Side-chain replacements in an antibody Fv against a BON domain-containing protein

The target was a BON domain-containing protein from unclassified Elusimicrobiota, possibly a single domain of it, and the starting design was an antibody Fv.

Target sequence: MVDFSRKMDWQINNNVKVELVKRWINVQKLSISSIKGNVEIKGEIEFTGKLAQDKDRTAILNFLKMTDLALRGISNVRSVKWNITGWQRVGNRWIQTTEGQKKEAQQKETVKEQEHGGE

Starting design: VH: QVQLQQSGAELVKPGASVKLSCTPSGFTVTDRYIQWVKQRPEQGLEWIGRIDADDGETKYDPKFQGKATITADTSSNTAYLQLSSLTSEDTAVYYCASGYKTEPFRRLLEYWGQGTTVTVSS VL: DIEMTQSPSSLGVSVGEKVTMSCKSSQNLYYEQLNEDLLAWYQQKPGQSPKLLIYWSAFQQSGVPDRFTGTGSGTDFTLTISSVKAEDLAVYYCQQAFSYPLTFGAGTKLELK

In silico complex, binder last:
Amino acid sequence: MVDFSRKMDWQINNNVKVELVKRWINVQKLSISSIKGNVEIKGEIEFTGKLAQDKDRTAILNFLKMTDLALRGISNVRSVKWNITGWQRVGNRWIQTTEGQKKEAQQKETVKEQEHGGE
Amino acid sequence: QVQLQQSGAELVKPGASVKLSCTPSGFTVTDRYIQWVKQRPEQGLEWIGRIDADDGETKYDPKFQGKATITADTSSNTAYLQLSSLTSEDTAVYYCASGYKTEPFRRLLEYWGQGTTVTVSS
Amino acid sequence: DIEMTQSPSSLGVSVGEKVTMSCKSSQNLYYEQLNEDLLAWYQQKPGQSPKLLIYWSAFQQSGVPDRFTGTGSGTDFTLTISSVKAEDLAVYYCQQAFSYPLTFGAGTKLELK
Repeated sequence: MVDFSRKMDWQINNNVKVELVKRWINVQKLSISSIKGNVEIKGEIEFTGKLAQDKDRTAILNFLKMTDLALRGISNVRSVKWNITGWQRVGNRWIQTTEGQKKEAQQKETVKEQEHGGE
Repeated sequence: QVQLQQSGAELVKPGASVKLSCTPSGFTVTDRYIQWVKQRPEQGLEWIGRIDADDGETKYDPKFQGKATITADTSSNTAYLQLSSLTSEDTAVYYCASGYKTEPFRRLLEYWGQGTTVTVSS
Repeated sequence: DIEMTQSPSSLGVSVGEKVTMSCKSSQNLYYEQLNEDLLAWYQQKPGQSPKLLIYWSAFQQSGVPDRFTGTGSGTDFTLTISSVKAEDLAVYYCQQAFSYPLTFGAGTKLELK
């Protein structure tokens, strides 16, 4: 007999992945896990769509807040913990870490020209 | 609750044009792609194309280039499929369908309308 | 264009029987960004519009009974109904969601004996 806790965690993982993709997040470099409804998201978060183009720090912070709230609303989710590069949740707020600020500054200095890809 | 309401059945003559409508409820026509699928009697499903109502961008199966024109009107919250120069080969049920615009959801047909029957007869 | 080949074209079964049906694509459907294959399954009951059952090869759409499962990867995919019910009488279509133009298989018609 399959443990109901394991089946529940598999569904949570799927629902979290679907929610992130629906919110224009590239999940390739993320690891999503759930143990008895306690979700952990690790790795490097990459945005697609409008946030990737604008790189507006305030818009990204608000987006992360709204995404976190949405994940906490998924059935059977007990908690959501983030361990992602450059961003951190502090209580009910989000900040860009010092590592994230340094990475953004270095990226701006080294990139002079970008090719535009269509899709 | 997401639904797609399509216009009623059409009986038309060869050489004419017809314009079918698809009106979402539970979301705004700009929130998702609206896609169109053809199903002839005794035939399977053929994807015609889709529209992003936000900027009017369309994509079509090359087989329907020149036959089908997909448009949207944001003020009426409605997408349209126009079929021109109708022949008996155009007799079919036409479905609209929707899904999220995000990659890779944009190529899934998550919710379907009830279908509109177009009959081309002389 | 990606060609989708379904087999068998029709299948006669009894209530309670396990059913499998095949879908093969002419190209690999693996989408590296997701680590999933972009293959969907639809059910079309007589007189009704198609209904999404399975997406990304194995993800079950909300409201779909657990008896419907998708498996497979790359170019070879299977839809399984673990214990057929009378209400499962339908044509089942696969669809590649990998590239435009979107293409469907010809369908597998499930008939009760």

All structures and changes in binding described here were computed, and none was measured. Numbering is sequential along each chain. Binder residues are marked VH or VL, and unmarked residues belong to the target.

The Fv sat across a target helix and the loop following it. In CDR-H3, VH Tyr100 lay against Lys22, VH Lys101 against Trp24, and VH Phe105 over Val18, Val21 and Lys22. VH Thr102 met Lys22 and Trp24 and hydrogen-bonded to the Val21 backbone. In CDR-L1, VL Gln33 paired backbones with Gln28, while Lys17 was held by VL Leu34 and a salt bridge from VL Glu36. Framework VL Tyr55, with VL Trp56 and VL Phe59 of CDR-L2, covered the helix around Val18. Each variant was compared with the parent sequence, meaning the best design up to that point.

The replacement VL L34V outperformed the starting design in silico by a wide margin. Leucine had leaned on Lys17, whereas valine kept the backbone hydrogen bond to that residue and nestled against Val21 and Val27. VL Gln33 gained a backbone pairing with Val27 and VL Asn35 bonded to the Gln28 backbone, although VH Lys101 left Trp24. The shorter, branched side chain probably fitted this nonpolar spot and let CDR-L1 settle closer. This variant became the parent sequence.

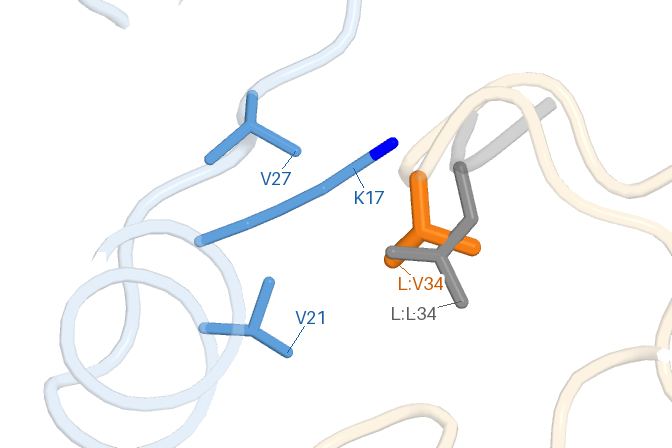
VL L34V with target Lys17, Val21 and Val27, showing the old side chain in gray, the new one in orange and target residues in blue. Dashes in these pictures mark polar contacts in a single prediction; the description keeps to bonds found in a majority of the models.

Together, VH Y100R, VH F105Y and VL E32R were computed to be strongly unfavorable. No reliable pose emerged, so the new contacts were unknown. The old residues had met Lys22, the Val18/Val21 patch and, faintly, Gln28, respectively. Positive charge near a lysine or a hydroxyl on a nonpolar patch could each be costly, but neither was tested alone.

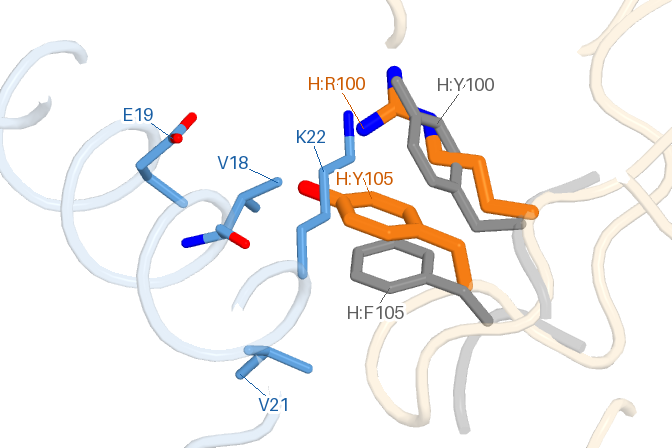
VH F105Y and VH Y100R, overlaid on the parent pose, with target Val18, Glu19, Val21 and Lys22.

VH K59R, in CDR-H2, made essentially no difference in silico. Neither lysine nor arginine held a lasting contact with the target, and the charge was unchanged. Lysine was retained.

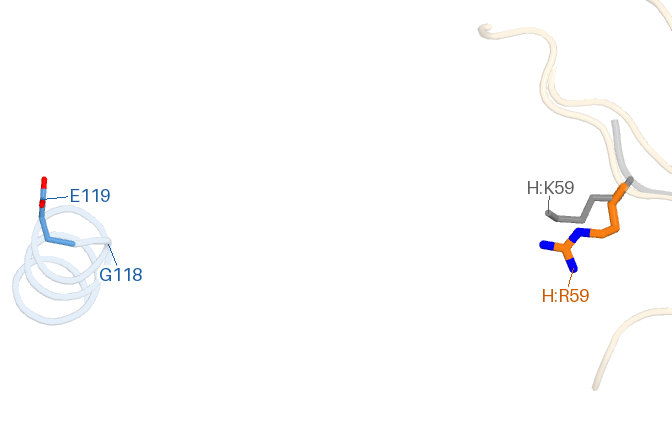
VH K59R with target Gly118 and Glu119.

With VL Q33M, the design outperformed the parent sequence in silico. Like glutamine, methionine rested against Asn26 and paired its backbone with Val27 and Gln28, so the contacts did not explain the gain. A less polar side chain may have been easier to bury there. The replacement was carried forward.

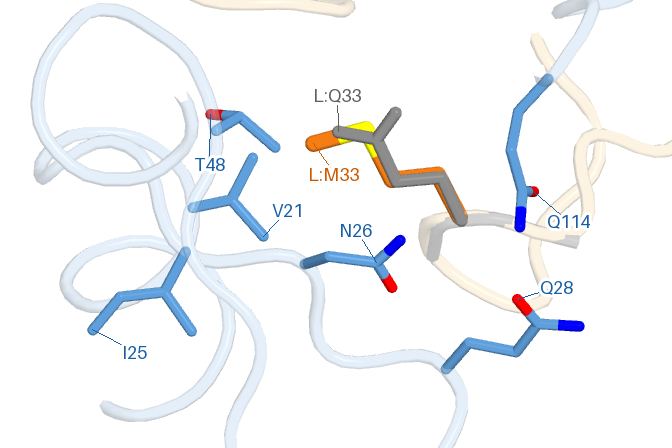
VL Q33M with target Val21, Ile25, Asn26, Gln28, Thr48 and Gln114.

VL F59I underperformed severely in silico. The phenyl ring had covered Asn14 and Val18, but isoleucine only grazed Val18. The pose shifted, and the hydrogen bonds from VL Met33 to Val27 and from VL Asn35 to Gln28 disappeared. The broad ring apparently helped seat the light chain on the helix, and it stayed.

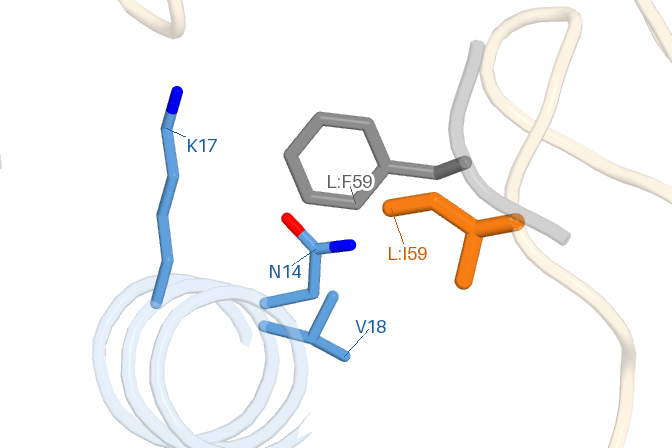
VL F59I with target Asn14, Lys17 and Val18.

A variant combining VH F105L, VL A58S and VL F59I was computed to be highly unfavorable. VH Leu105 and VL Ile59 each gave up Val18, while VL position 58 had no persistent contact as alanine or serine. VH Thr102 gained a bond to the Val21 backbone, but VL Val34 left Val21, and CDR-L1 lost the same hydrogen bonds as with VL F59I alone. That replacement could plausibly account for the result.

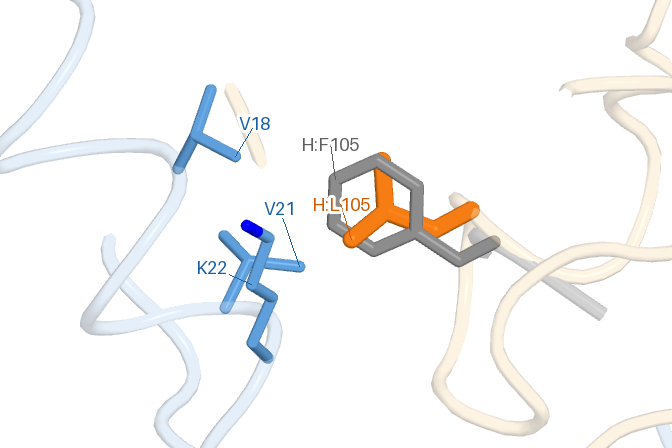
VH F105L with target Val18, Val21 and Lys22.

On its own, VH F105L was computed to be about neutral. Leucine kept Val21 and Lys22 but no longer reached Val18. New hydrogen bonds from VH Tyr100 to Lys22 and from VH Thr102 to the Val21 backbone may have compensated. A ring therefore seemed less essential here than at VL position 59, though the parent sequence kept phenylalanine.

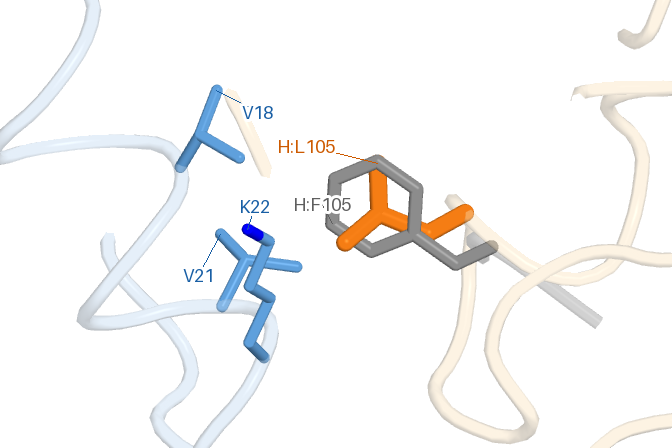
The single replacement VH F105L with target Val18, Val21 and Lys22.

The VH T102W variant heavily underperformed the parent sequence in silico. Tryptophan contacted Lys22 and Trp24 just as threonine had, and VH Pro104 newly met Val21. These contacts left the drop unexplained, although the indole may have been too bulky to sit comfortably.

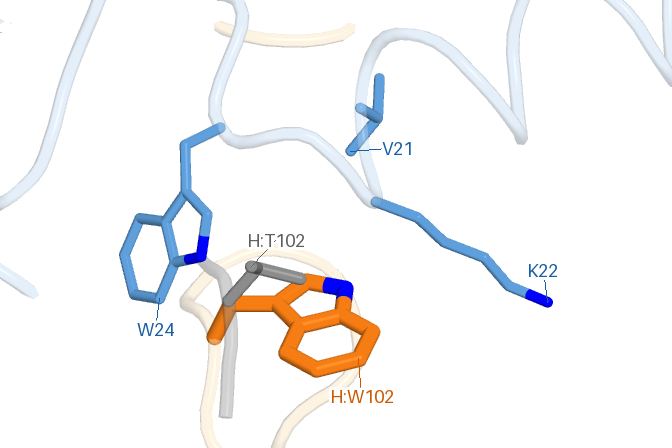
VH T102W with target Val21, Lys22 and Trp24.

Introducing VH R107P, VL E32R and VL N35G together proved very unfavorable in the computation. VH position 107 stayed clear of the target, and VL Arg32 only brushed Gln28, as glutamate had. VL Gly35 skimmed Lys17 and Gln28 without asparagine's hydrogen bond to the Gln28 backbone, and VL Met33 lost its pairing with Val27 and Gln28. CDR-L1 seemed to have loosened, but no single replacement could be blamed.

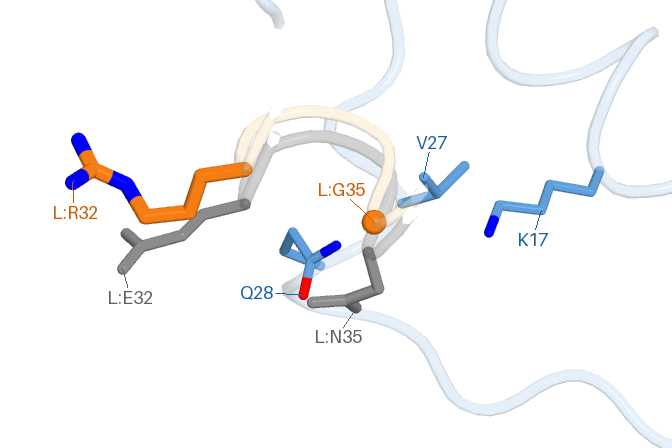
VL N35G and VL E32R with target Lys17, Val27 and Gln28.

VL E32S performed on a par with the parent sequence in silico and was not adopted. Serine, like glutamate, made only glancing contact with Gln28, suggesting that the negative charge contributed little.

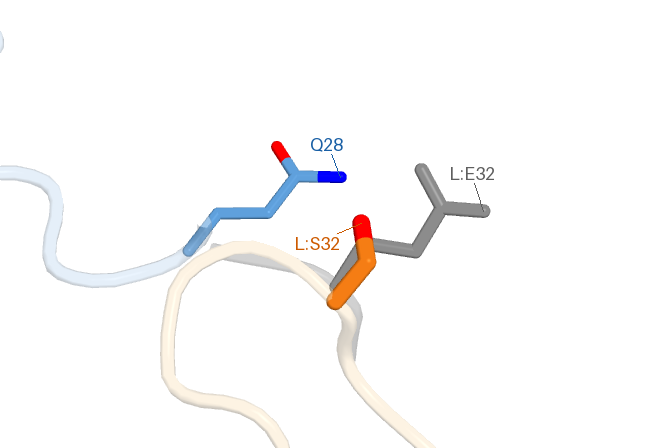
VL E32S with target Gln28.

For VH R106P, the computed effect was unfavorable. Arginine had lightly touched Trp24, and proline made no lasting contact. VH Thr102 gained a hydrogen bond to the Lys22 backbone, while VL Met33 lost its pairing with Val27. Proline's restricted backbone may have reshaped CDR-H3 and disturbed the fit nearby.

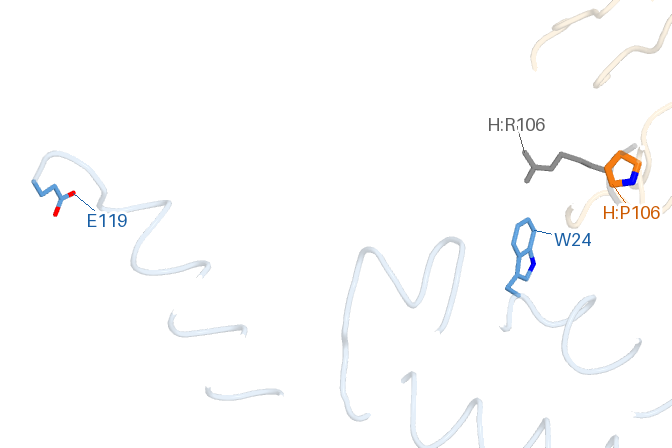
VH R106P with target Trp24 and Glu119.

VL V34D was computed to be sharply unfavorable. It yielded no dependable pose, so aspartate's contacts could not be read. Valine had sat against Val21 and Val27, where burying a carboxylate would be expected to cost dearly, even with Lys17 close by.

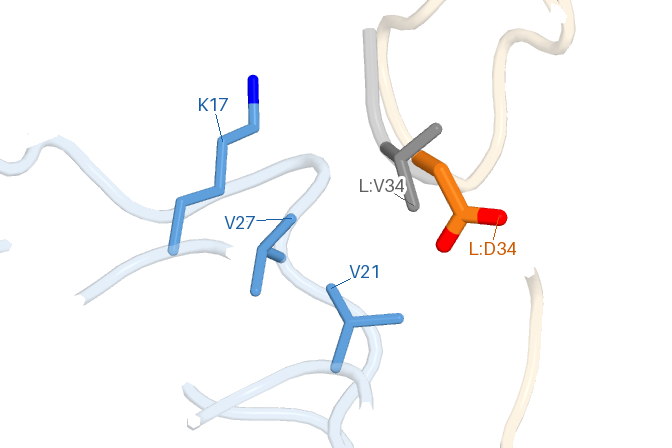
VL V34D, overlaid on the parent pose, with target Lys17, Val21 and Val27.

In silico, VH R107F underperformed the parent sequence. Neither arginine nor phenylalanine engaged the target steadily, yet VL Asn35 lost its bond to the Gln28 backbone. The effect was presumably indirect.

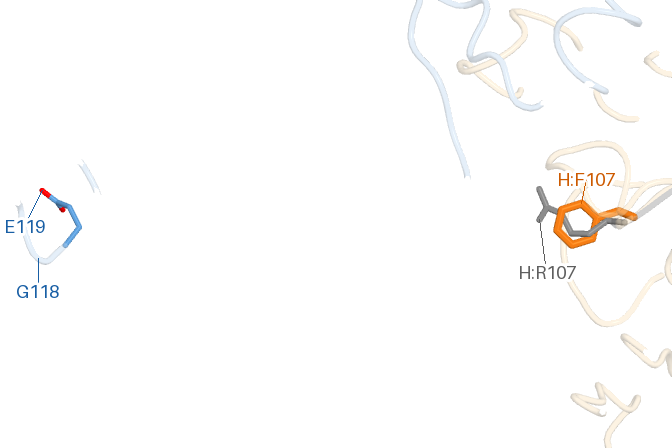
VH R107F with target Gly118 and Glu119.

VL Y31T was computed to be unfavorable. This position had no stable target contact before or after, but VL Met33 lost Asn26 and its pairing with Val27 and Gln28. A new salt bridge from VH Glu110 to Lys22 and a bond from the VL Glu32 backbone to Gln28 did not make up for it. The tyrosine may have supported the shape of CDR-L1.

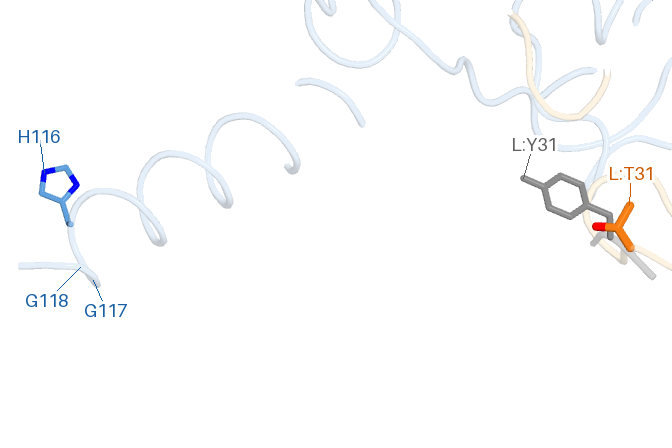
VL Y31T with target His116, Gly117 and Gly118.

The combination of VH Y100L, VH T102P and VL E32S outperformed the parent sequence in silico and took its place. VH Leu100 kept the contact with Lys22, VH Pro102 kept Lys22 and Trp24, and VL Ser32 now rested properly against Gln28. Compact nonpolar residues may suit the lysine's hydrocarbon stem and the tryptophan ring. VL E32S alone had been neutral, which pointed toward the VH pair or a joint effect, but the credit could not be divided.

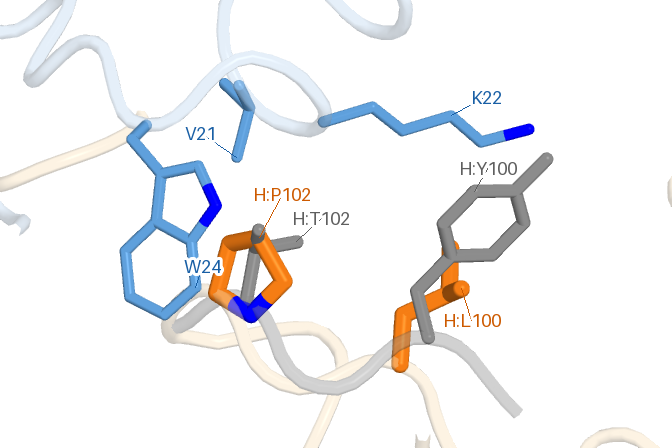
VH T102P and VH Y100L with target Val21, Lys22 and Trp24.

VL V34L, which restored the original residue, underperformed in silico. Leucine kept the backbone bond to Lys17 but again leaned on that lysine instead of Val21 and Val27. VH Pro104 gained Val21, while VH Phe105 lost Val18, VL Ser32 lost Gln28 and VL Met33 lost Asn26. The preference for valine thus held in a second background.

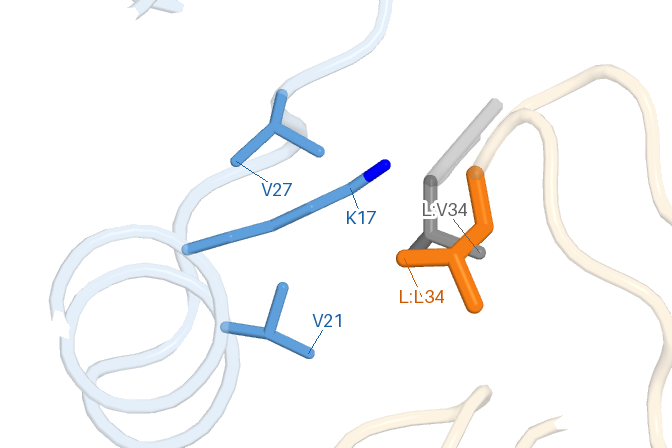
VL V34L with target Lys17, Val21 and Val27.

The best design overall carried VH Y100L and T102P with VL E32S, Q33M and L34V. It far outperformed the starting design in silico, and its interface was predicted with confidence.

Final design: VH: QVQLQQSGAELVKPGASVKLSCTPSGFTVTDRYIQWVKQRPEQGLEWIGRIDADDGETKYDPKFQGKATITADTSSNTAYLQLSSLTSEDTAVYYCASGLKPEPFRRLLEYWGQGTTVTVSS VL: DIEMTQSPSSLGVSVGEKVTMSCKSSQNLYYSMVNEDLLAWYQQKPGQSPKLLIYWSAFQQSGVPDRFTGTGSGTDFTLTISSVKAEDLAVYYCQQAFSYPLTFGAGTKLELK

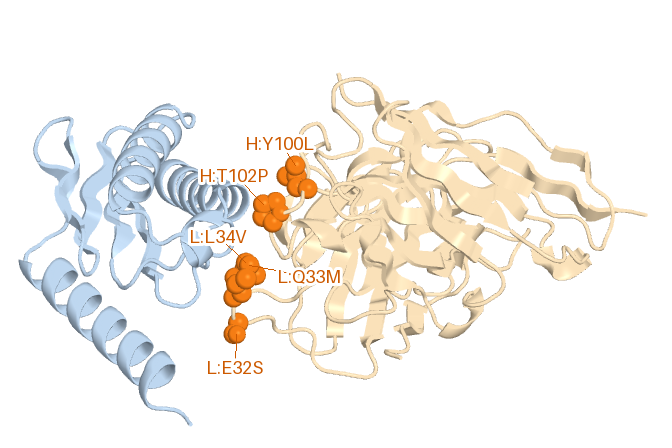
The whole final complex, with the target in pale blue, the binder in pale orange and side chains that differ from the start as orange spheres.

The predictions favored a binder that covered the helix with nonpolar side chains and hydrogen-bonded to the backbone of the following loop. At VL position 34, valine fitted against Val21 and Val27 better than leucine or aspartate. Methionine was preferred to glutamine at VL position 33, whose backbone paired with Val27 and Gln28, and VL Asn35 added a bond to Gln28. On the helix, the models favored the aromatic VL Phe59, alongside VL Tyr55, VL Trp56 and the VL Glu36 salt bridge to Lys17, although those three were never varied. VH position 105 accepted phenylalanine or leucine, and VH Leu100 and VH Pro102, adopted jointly with VL Ser32, suited Lys22 and Trp24.

The predictions argued against negative charge at VL position 34, isoleucine in place of VL Phe59 and tryptophan at VH position 102. They also disfavored the replacements tried at VL Tyr31, VH Arg106 and VH Arg107, which made little or no target contact but whose replacement cost CDR-L1 hydrogen bonds to the target loop.